The target is a nucleotidyltransferase domain-containing protein from an Alphaproteobacteria bacterium.

Target sequence: MMVEPNRYEDQPFGLPPLTIDNIRRFLMGWPEIERIEIFGSRAMGNYRYNSDIDICVWGEAIDPDLFSRIRSGLQDLPIPYKIDVVQYETISHPPFKAHIDEHGVDFFKALKMGRGE

Starting minibinder sequence: QDEDDDDFFKRIERKAQRFADKKPNKRETLEKLLEAFEEDFEMAGDPPPEVEEAFRNLREFIRDLIRSL

Modelled complex:
């Protein structure tokens, strides 16, 4: 068997279960986060095994210090992927904001669908 | 943009070394990283031989860090 389908295709965002669980548990620890979306290649389906995990968080109560702590905590998770995180309310670049509006995928909703629909 | 393969493995190597140098619970943290890395390797399917070798080498690098604690 020389070529198998990429097993990532059967997982949310092409990510293995342990990585998903690490991210989920970390993010659930921040009540100030109102909404979480994956965007970029993993949301659009054109990712590679080494693709970044692009995360957008919403929260009116997230000030810069709190955001810095969330960002640092995500980057320090014991997982092999690079995590890039932005806060929706602080994005000033209109095409970037529009990209998230159009292509972002609700993180928890996607996991719920994968678990039980 | 996506990292190339070499940059991907070098970043994980640096992350593992940083955990070994700076984390108060470094053995546990490195063991979790190794487990997640092995899951990623298993889920990668059938990668090209040079990528597979890089996975195996990095796996051994992390195992050696844990042994040296």
């Amino acid at each position: 068997m020389m070529v198998e389908p990429n097993r990532y295709e059967d997982q949310p965002f092409g990510l293995p279960p342990l990585t998903i669980d690490n991210i989920r548990r970390f993010l659930m620890g921040w009540p100030e986060i109102e909404r979480i979306e994956i965007f970029g290649s993993r949301a659009m389906g054109n990712y590679r095994y080494n693709s970044d995990i692009d995360i957008c968080v919403w929260g009116e109560a997230i000030d810069p210090d709190l955001f810095s702590r969330i960002r640092s905590g995500l980057q320090d998770l014991p997982i092999p992927y690079k995590i890039d995180v932005v806060q929706y309310e602080t994005i000033s670049h209109p095409p970037f904001k529009a990209h998230i509006d159009e292509h972002g995928v609700d993180f928890f909703k996607a996991l719920k669908m994968g678990r039980g629909e | 943009q996506d990292e190339d393969d070499d940059d991907f493995f070098k970043r994980i190597e640096r992350k593992a070394q940083r955990f070994a140098d700076k984390k108060p619970n470094k053995r546990e943290t490195l063991e979790k990283l190794l487990e997640a890395f092995e899951e990623d390797f298993e889920m990668a399917g059938d990668p090209p031989p040079e990528v597979e070798e890089a996975f195996r080498n990095l796996r051994e690098f992390i195992r050696d860090l844990i042994r040296s604690l």

All structures and binding effects here are computational predictions, with no experimental measurements behind them.

## Candidate 1: E3I+F8S

What happens when the starting binder, our first reference, receives E3I+F8S in its opening loop and helix 1?

Prediction: The candidate is expected to be a much weaker binder. F8 lies against target Y49, N50 and P80, whereas serine offers only a hydrogen bond to N50. I3 loses the backbone hydrogen bond that E3 makes to that same asparagine. A small polar group probably cannot replace the ring's broad packing surface.

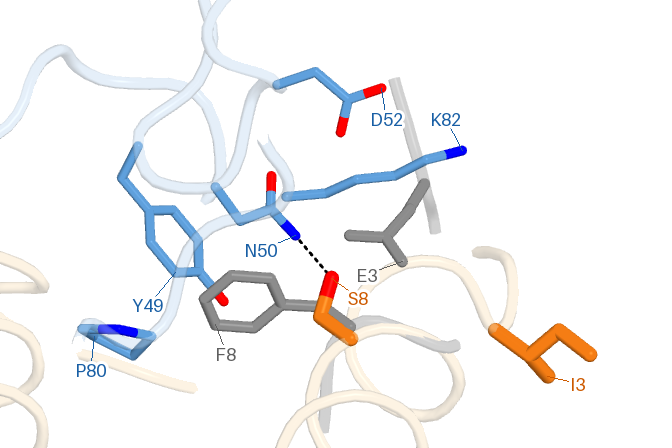
F8S and E3I near target Y49, N50 and P80, with old side chains gray, new ones orange and target residues blue. Each close-up shows one of several predicted models, with close polar atoms joined by dashes; the text follows the consensus of the predictions, so the two can differ.

## Candidate 2: F19L+L33Q

How does the binder respond to F19L+L33Q, in helices 1 and 2?

Prediction: The pair is predicted to impair binding severely. In the reference, F19 covers target D76 and P78, and L33 meets P78 and I79. The candidate cannot be placed reliably, so its contacts are unknown, but a smaller side chain and a polar one plausibly weaken the hydrophobic cover over P78.

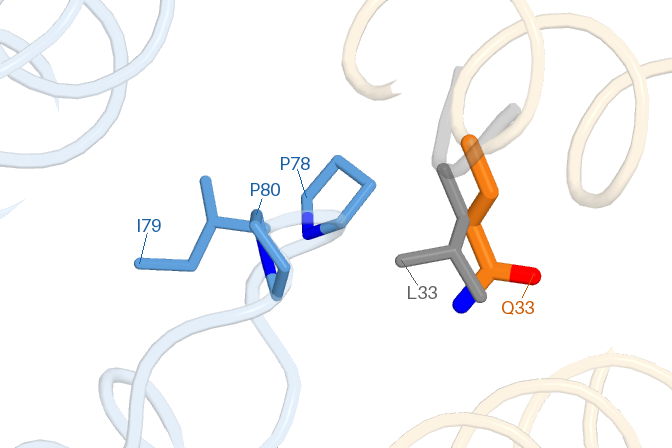
L33Q beside target P78, I79 and P80.

## Candidate 3: M43L+F55L

What do the leucines of M43L+F55L do in the loop after helix 2 and in helix 3?

Prediction: The modelled interface deteriorates sharply. M43 reaches target Y8, Q11 and P16, but the shorter, branched leucine keeps only P16. L55 gives up the phenylalanine's contact with target Y49. Both sites remain hydrophobic, which suggests that reach and shape matter too.

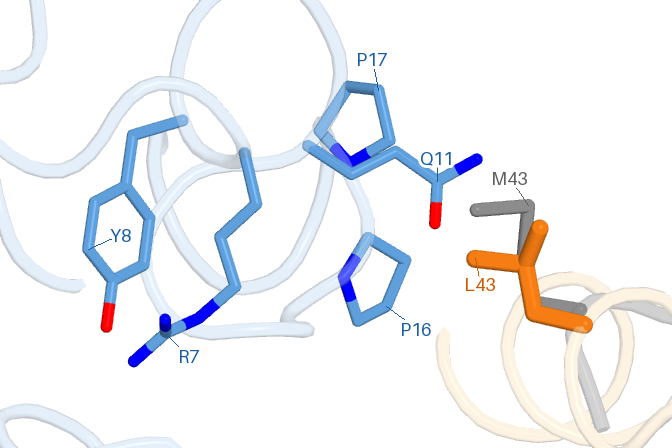
M43L near target Y8, Q11 and P16.

## Candidate 4: L33N+E35R

Suppose helix 2 carries L33N+E35R: what follows?

Prediction: Binding is predicted to diminish greatly. The model finds no dependable placement for this candidate. Since E35 only grazes target L18, the likelier cause is a polar asparagine where leucine rests on target P78 and I79, though the mutations are not tested apart.

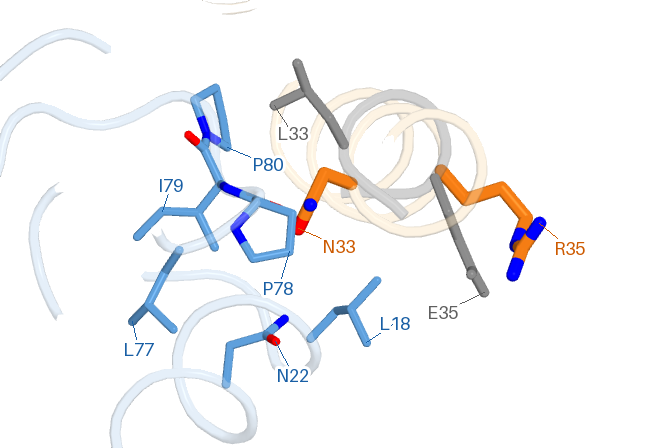
L33N and E35R laid onto the reference pose, near target L18, P78 and I79.

## Candidate 5: E3L+E39Y

What comes of replacing glutamates in the opening loop and helix 2 with E3L+E39Y?

Prediction: A far weaker binder is expected. L3 preserves the backbone bond to target N50, while Y39 stays on target P16 and P17 but leaves L18. Farther away, binder R11 and K15 lose hydrogen bonds to the target backbone at P80 and Q75, and K23 loses its salt bridge to target D76. These scattered losses may mean that the whole binder sits differently.

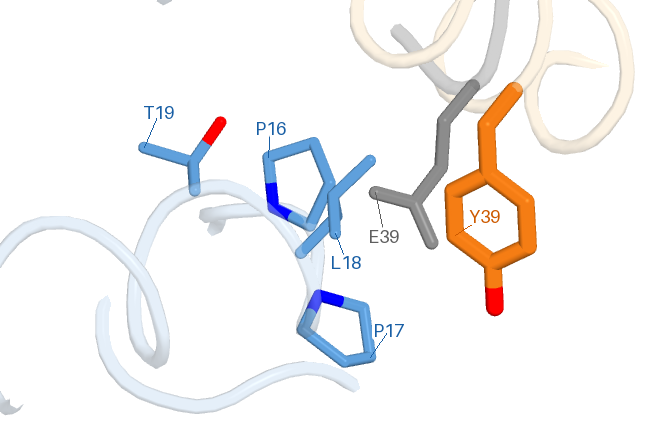
E39Y beside target P16, P17 and L18.

## Candidate 6: E3R+K15R

How do the arginines of E3R+K15R fare in the opening loop and helix 1?

Prediction: They are predicted to impair binding heavily. K15 donates hydrogen bonds to the backbone of target Q75, L77 and I79, and arginine retains only I79. Lysine's compact ammonium group may fit this cluster of carbonyls better than a flat guanidinium does. R3 also lets go of target N50, so the blame may be shared.

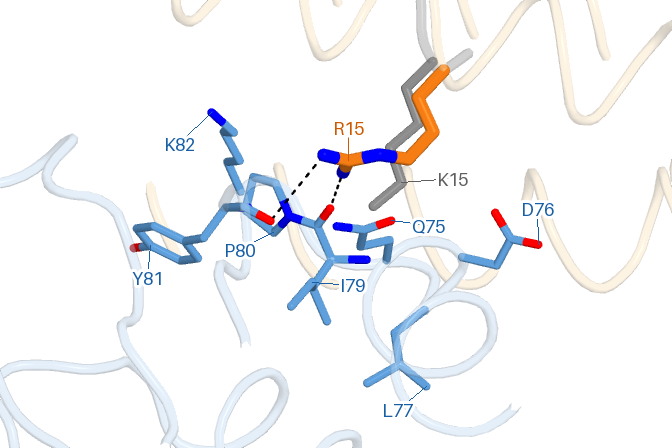
K15R among target Q75, L77 and I79.

## Candidate 7: D40V+M43Y

What would you expect from D40V+M43Y, in helix 2 and the loop beyond it?

Prediction: The pair is predicted to improve binding. Valine gives up the aspartate's hydrogen bonds to target Y8 and Y81, but keeps the packing against P80 and Y81 and adds Y49. Y43 retains methionine's partners and extends to target G14 and L15. A nonpolar group among these rings and a broader loop residue could both help. This candidate becomes the reference.

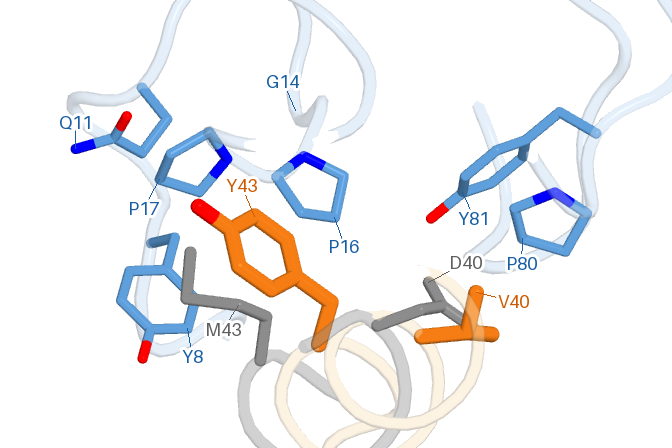
M43Y and D40V with target Y8, Q11, G14, P16, P80 and Y81.

## Candidate 8: I12P+E42F

With V40 and Y43 in place, what does I12P+E42F do?

Prediction: Binding is predicted to diminish drastically, and no trustworthy pose emerges. In the reference, I12 touches target P80, while loop residue E42 forms a salt bridge with target R7 and a hydrogen bond with Y8. Phenylalanine can form neither. Proline lacks a backbone amide hydrogen and may also disrupt helix 1.

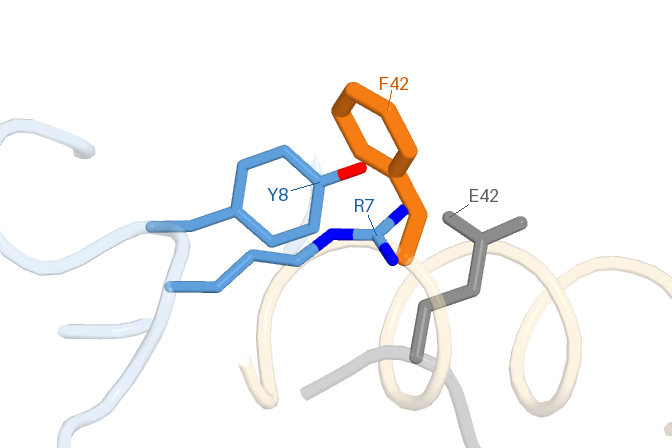
E42F laid onto the reference pose beside target R7 and Y8.

## Candidate 9: V40Y+E42W

How does the region around the end of helix 2 take the aromatic pair V40Y+E42W?

Prediction: The modelled interface deteriorates markedly. Y40 meets the same target residues as valine, but binder D5, F8 and F55 all lose their packing against target Y49, perhaps crowded out by the larger ring. W42 merely brushes target R7, with no salt bridge.

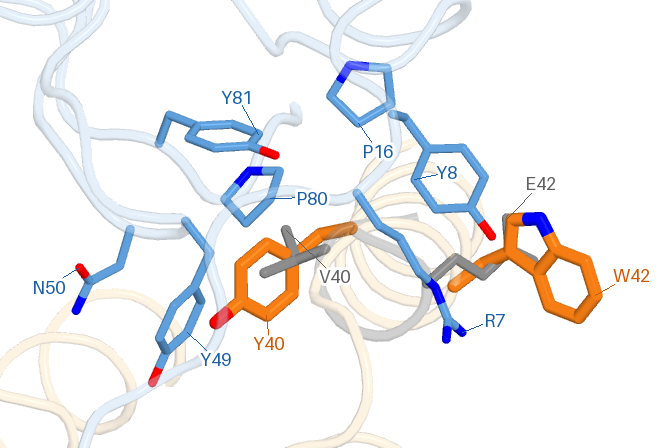
V40Y and E42W near target R7, Y49, P80 and Y81.

## Candidate 10: E3H+L33W

What is the effect of E3H+L33W, in the opening loop and helix 2?

Prediction: This is expected to be a much weaker binder. Tryptophan keeps target P78 and I79, adding P80 and a hydrogen bond to the I79 backbone. However, H3 loses the backbone bond to target N50, and binder R11 loses its bond to P80. The local gains apparently fail to offset these losses.

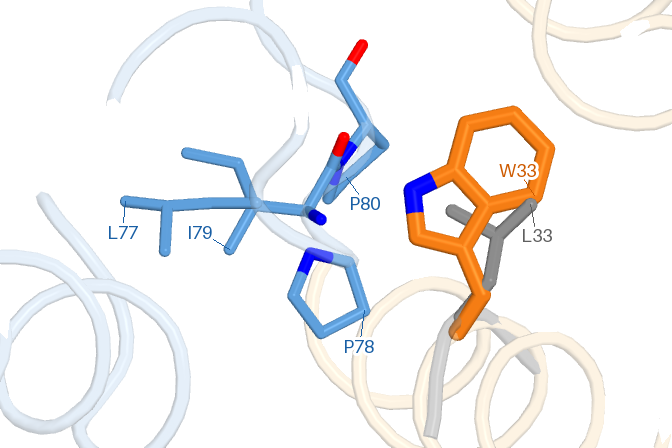
L33W against target P78, I79 and P80.

## Candidate 11: R11Q+E42Q

Where does R11Q+E42Q lead, removing charges from helix 1 and the loop after helix 2?

Prediction: Modelled binding is essentially unchanged, and the reference stays. Q11 preserves arginine's hydrogen bond to the backbone of target P80, though it leaves K82. Q42 loses the salt bridge to target R7, while binder F8 and F37 gain packing on target Y81 and P80. Neither charge seems essential in this setting.

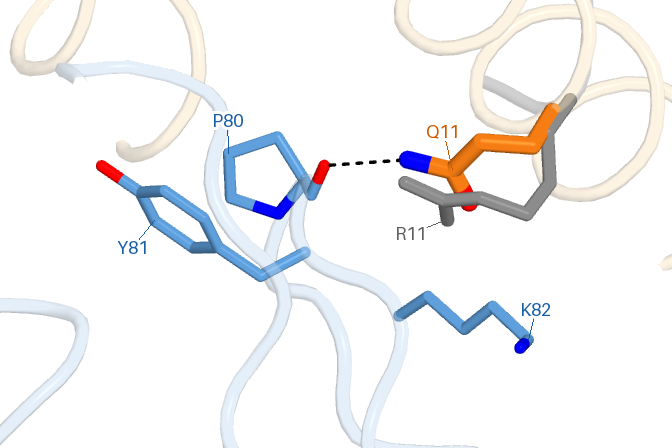
R11Q beside target P80, Y81 and K82.

## Candidate 12: E39D+E42R

What if E39D+E42R shortens a helix 2 side chain and reverses a loop charge?

Prediction: The candidate is expected to bind about as well as the reference, and is not carried forward. D39 holds target P16 but loses L18, and R42 puts a positive charge near target R7 in place of a salt bridge. The contacts do not explain why this costs so little.

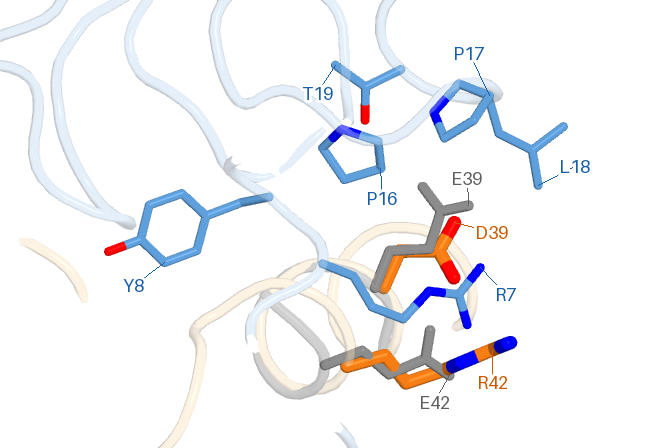
E39D and E42R near target R7, P16 and L18.

## Candidate 13: R11E+I12F

How do the neighbouring mutations R11E+I12F play out in helix 1?

Prediction: They are predicted to impair binding greatly. F12 still touches target P80, but E11 loses both the P80 backbone bond and the contact with target K82. Unlike arginine or glutamine, a charged glutamate cannot donate a hydrogen bond to a carbonyl. That may contribute, as may the bulk of F12.

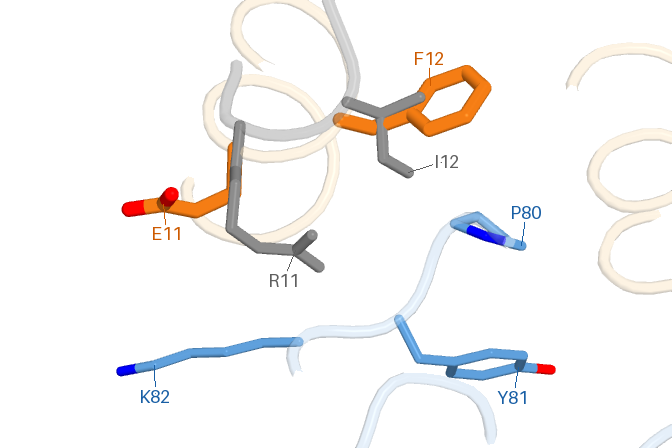
R11E and I12F with target P80, Y81 and K82.

## Candidate 14: E39Q+G45P

What does E39Q+G45P do to helix 2 and the following loop?

Prediction: The modelled interface improves. Q39 keeps glutamate's contacts with target P16 and L18, including the hydrogen bond to the L18 backbone, which needs no charge. Where glycine hardly reaches the target, P45 rests against target Y8 and may stiffen the loop. Binder F8 and F41 also gain packing, while V40 and A44 lose some. The mutations' separate shares are unknown, and both enter the new reference.

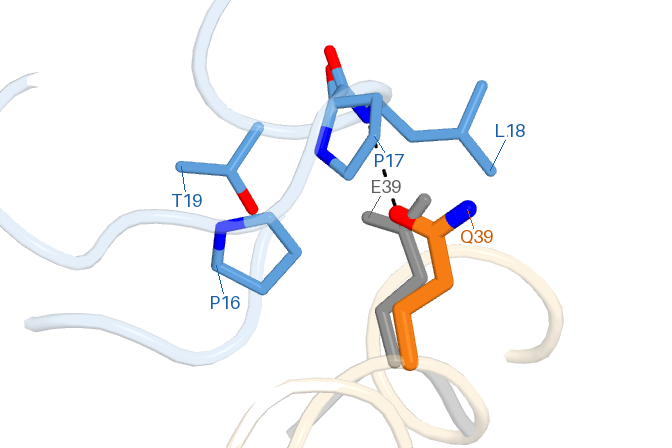
E39Q alongside target P16, P17, L18 and T19.

## Candidate 15: F8M+L33M

How does methionine perform in helices 1 and 2, as F8M+L33M?

Prediction: Binding is predicted to diminish steeply. F8 now spans target Y49, N50, P80 and Y81, of which M8 keeps only N50. M33 holds target P78 but loses I79. Flexible chains seem to match these surfaces less well than a flat ring and a branched leucine.

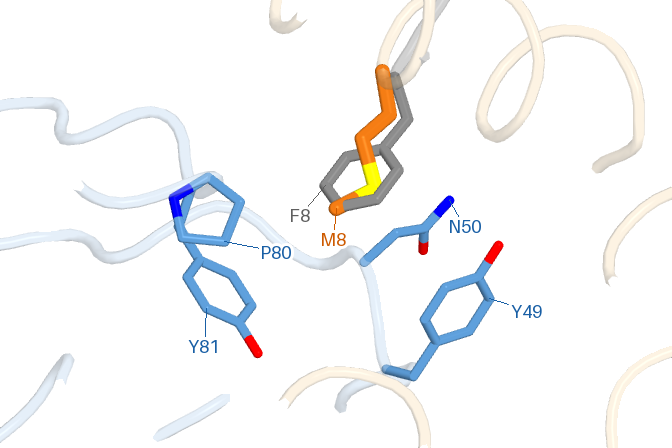
F8M among target Y49, N50, P80 and Y81.

## Candidate 16: F8Y+Y43I

What results when F8Y+Y43I adds a tyrosine to helix 1 and takes one from the loop after helix 2?

Prediction: A weaker binder is expected. The binder's new Y8 keeps target Y49 and N50 but trades packing on P80 and Y81 for a hydrogen bond to the P80 backbone. Binder R11 loses its own bond there, which suggests competition. I43 still touches target R7, Q11 and P16 and swaps P17 for Y8 and L15, so its contacts reveal no obvious penalty.

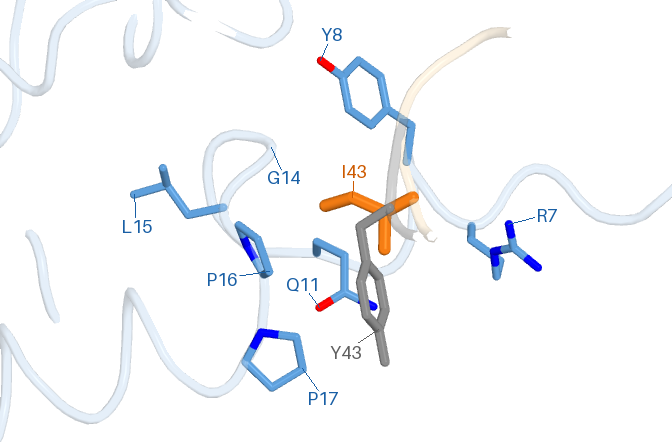
Y43I near target R7, Y8, Q11, L15 and P16.

## Candidate 17: K15R+K32L

What follows from exchanging lysines in helices 1 and 2 through K15R+K32L?

Prediction: The exchange is predicted to impair binding severely. In the reference, K15 bonds to the target backbone and K32 lies along target P78. The candidate's pose is too uncertain to show what replaces this. K15R also appears in candidate 6, which casts suspicion on arginine without isolating it.

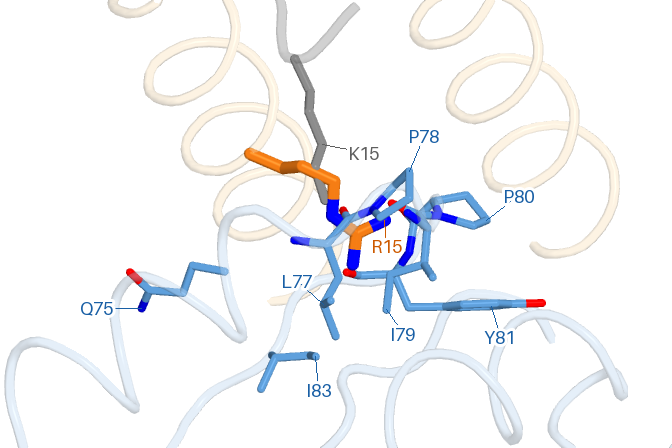
K15R laid onto the reference pose near target Q75, L77 and I79.

## Candidate 18: F9L+A36S

How does F9L+A36S, again in helices 1 and 2, compare with the reference?

Prediction: The modelled interface deteriorates. L9 loses a glancing contact with target Y49. Serine gains a hydrogen bond to the backbone of target P78, where alanine makes only light contact. That bond may not repay the cost of taking a hydroxyl out of water, or F9 may support the binder's fold. The contacts do not settle it.

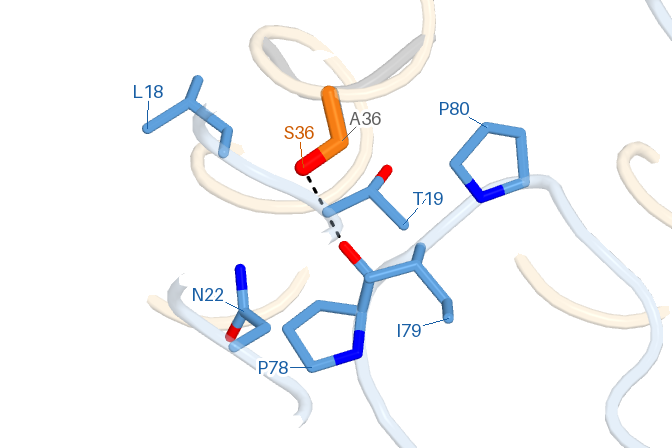
A36S near target L18, T19, P78 and I79.

## Candidate 19: K23E+L33V

What happens with K23E+L33V, in the loop after helix 1 and in helix 2?

Prediction: The pair is predicted to diminish binding. V33 retains leucine's partners, target P78 and I79. E23 loses the salt bridge to target D76, and binder F19 also comes away from D76. Reversing the charge beside that aspartate is a plausible cause, although valine's shorter reach could contribute.

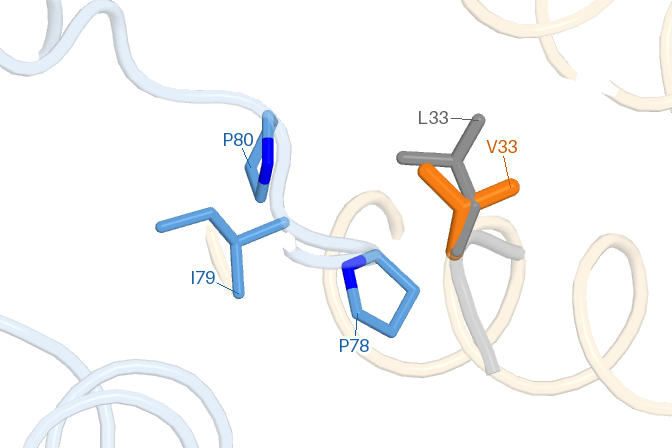
L33V beside target P78, I79 and P80.

## What this target wants

The best design is candidate 14, which carries D40V+M43Y and E39Q+G45P and is expected to be a much stronger binder than the starting design.

Final sequence: QDEDDDDFFKRIERKAQRFADKKPNKRETLEKLLEAFEQVFEYAPDPPPEVEEAFRNLREFIRDLIRSL

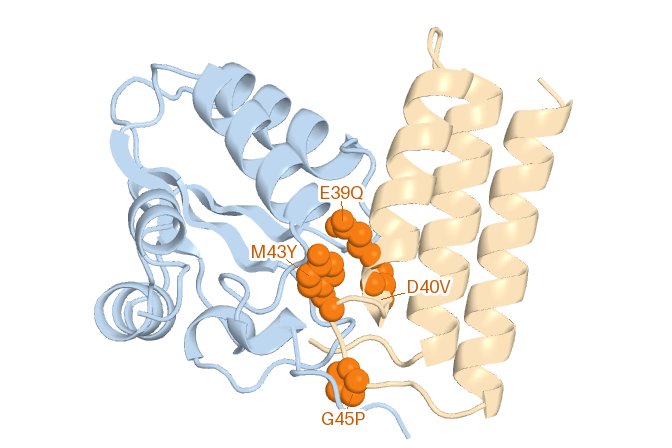
The final complex, with the target pale blue, the binder pale orange and the side chains changed by E39Q+D40V+M43Y+G45P as orange spheres.

The predictions favor closely fitted hydrophobic cover over the target's P78 to Y81 loop and nearby Y49. On the binder, that means phenylalanine at 8 and 19, isoleucine at 12, leucine at 33 and a compact valine at 40. Around this patch, they favor lysine at 15 and a hydrogen bond donor at 11 for the target's backbone carbonyls, with positive residues at 18 and 23 facing target D76.

Along the target's stretch from R7 to L18, the favored binder has glutamine at 39, tyrosine at 43 and proline at 45, while position 42 appears to accept polar residues of differing charge.

Because the mutations all come in pairs, preferences at single positions remain inferences. With that caution, the predictions argue against replacing binder F8 or L33, and against arginine at 15, negative charge at 11 or 23, proline within helix 1, and bulky aromatics at 39, 40 or 42.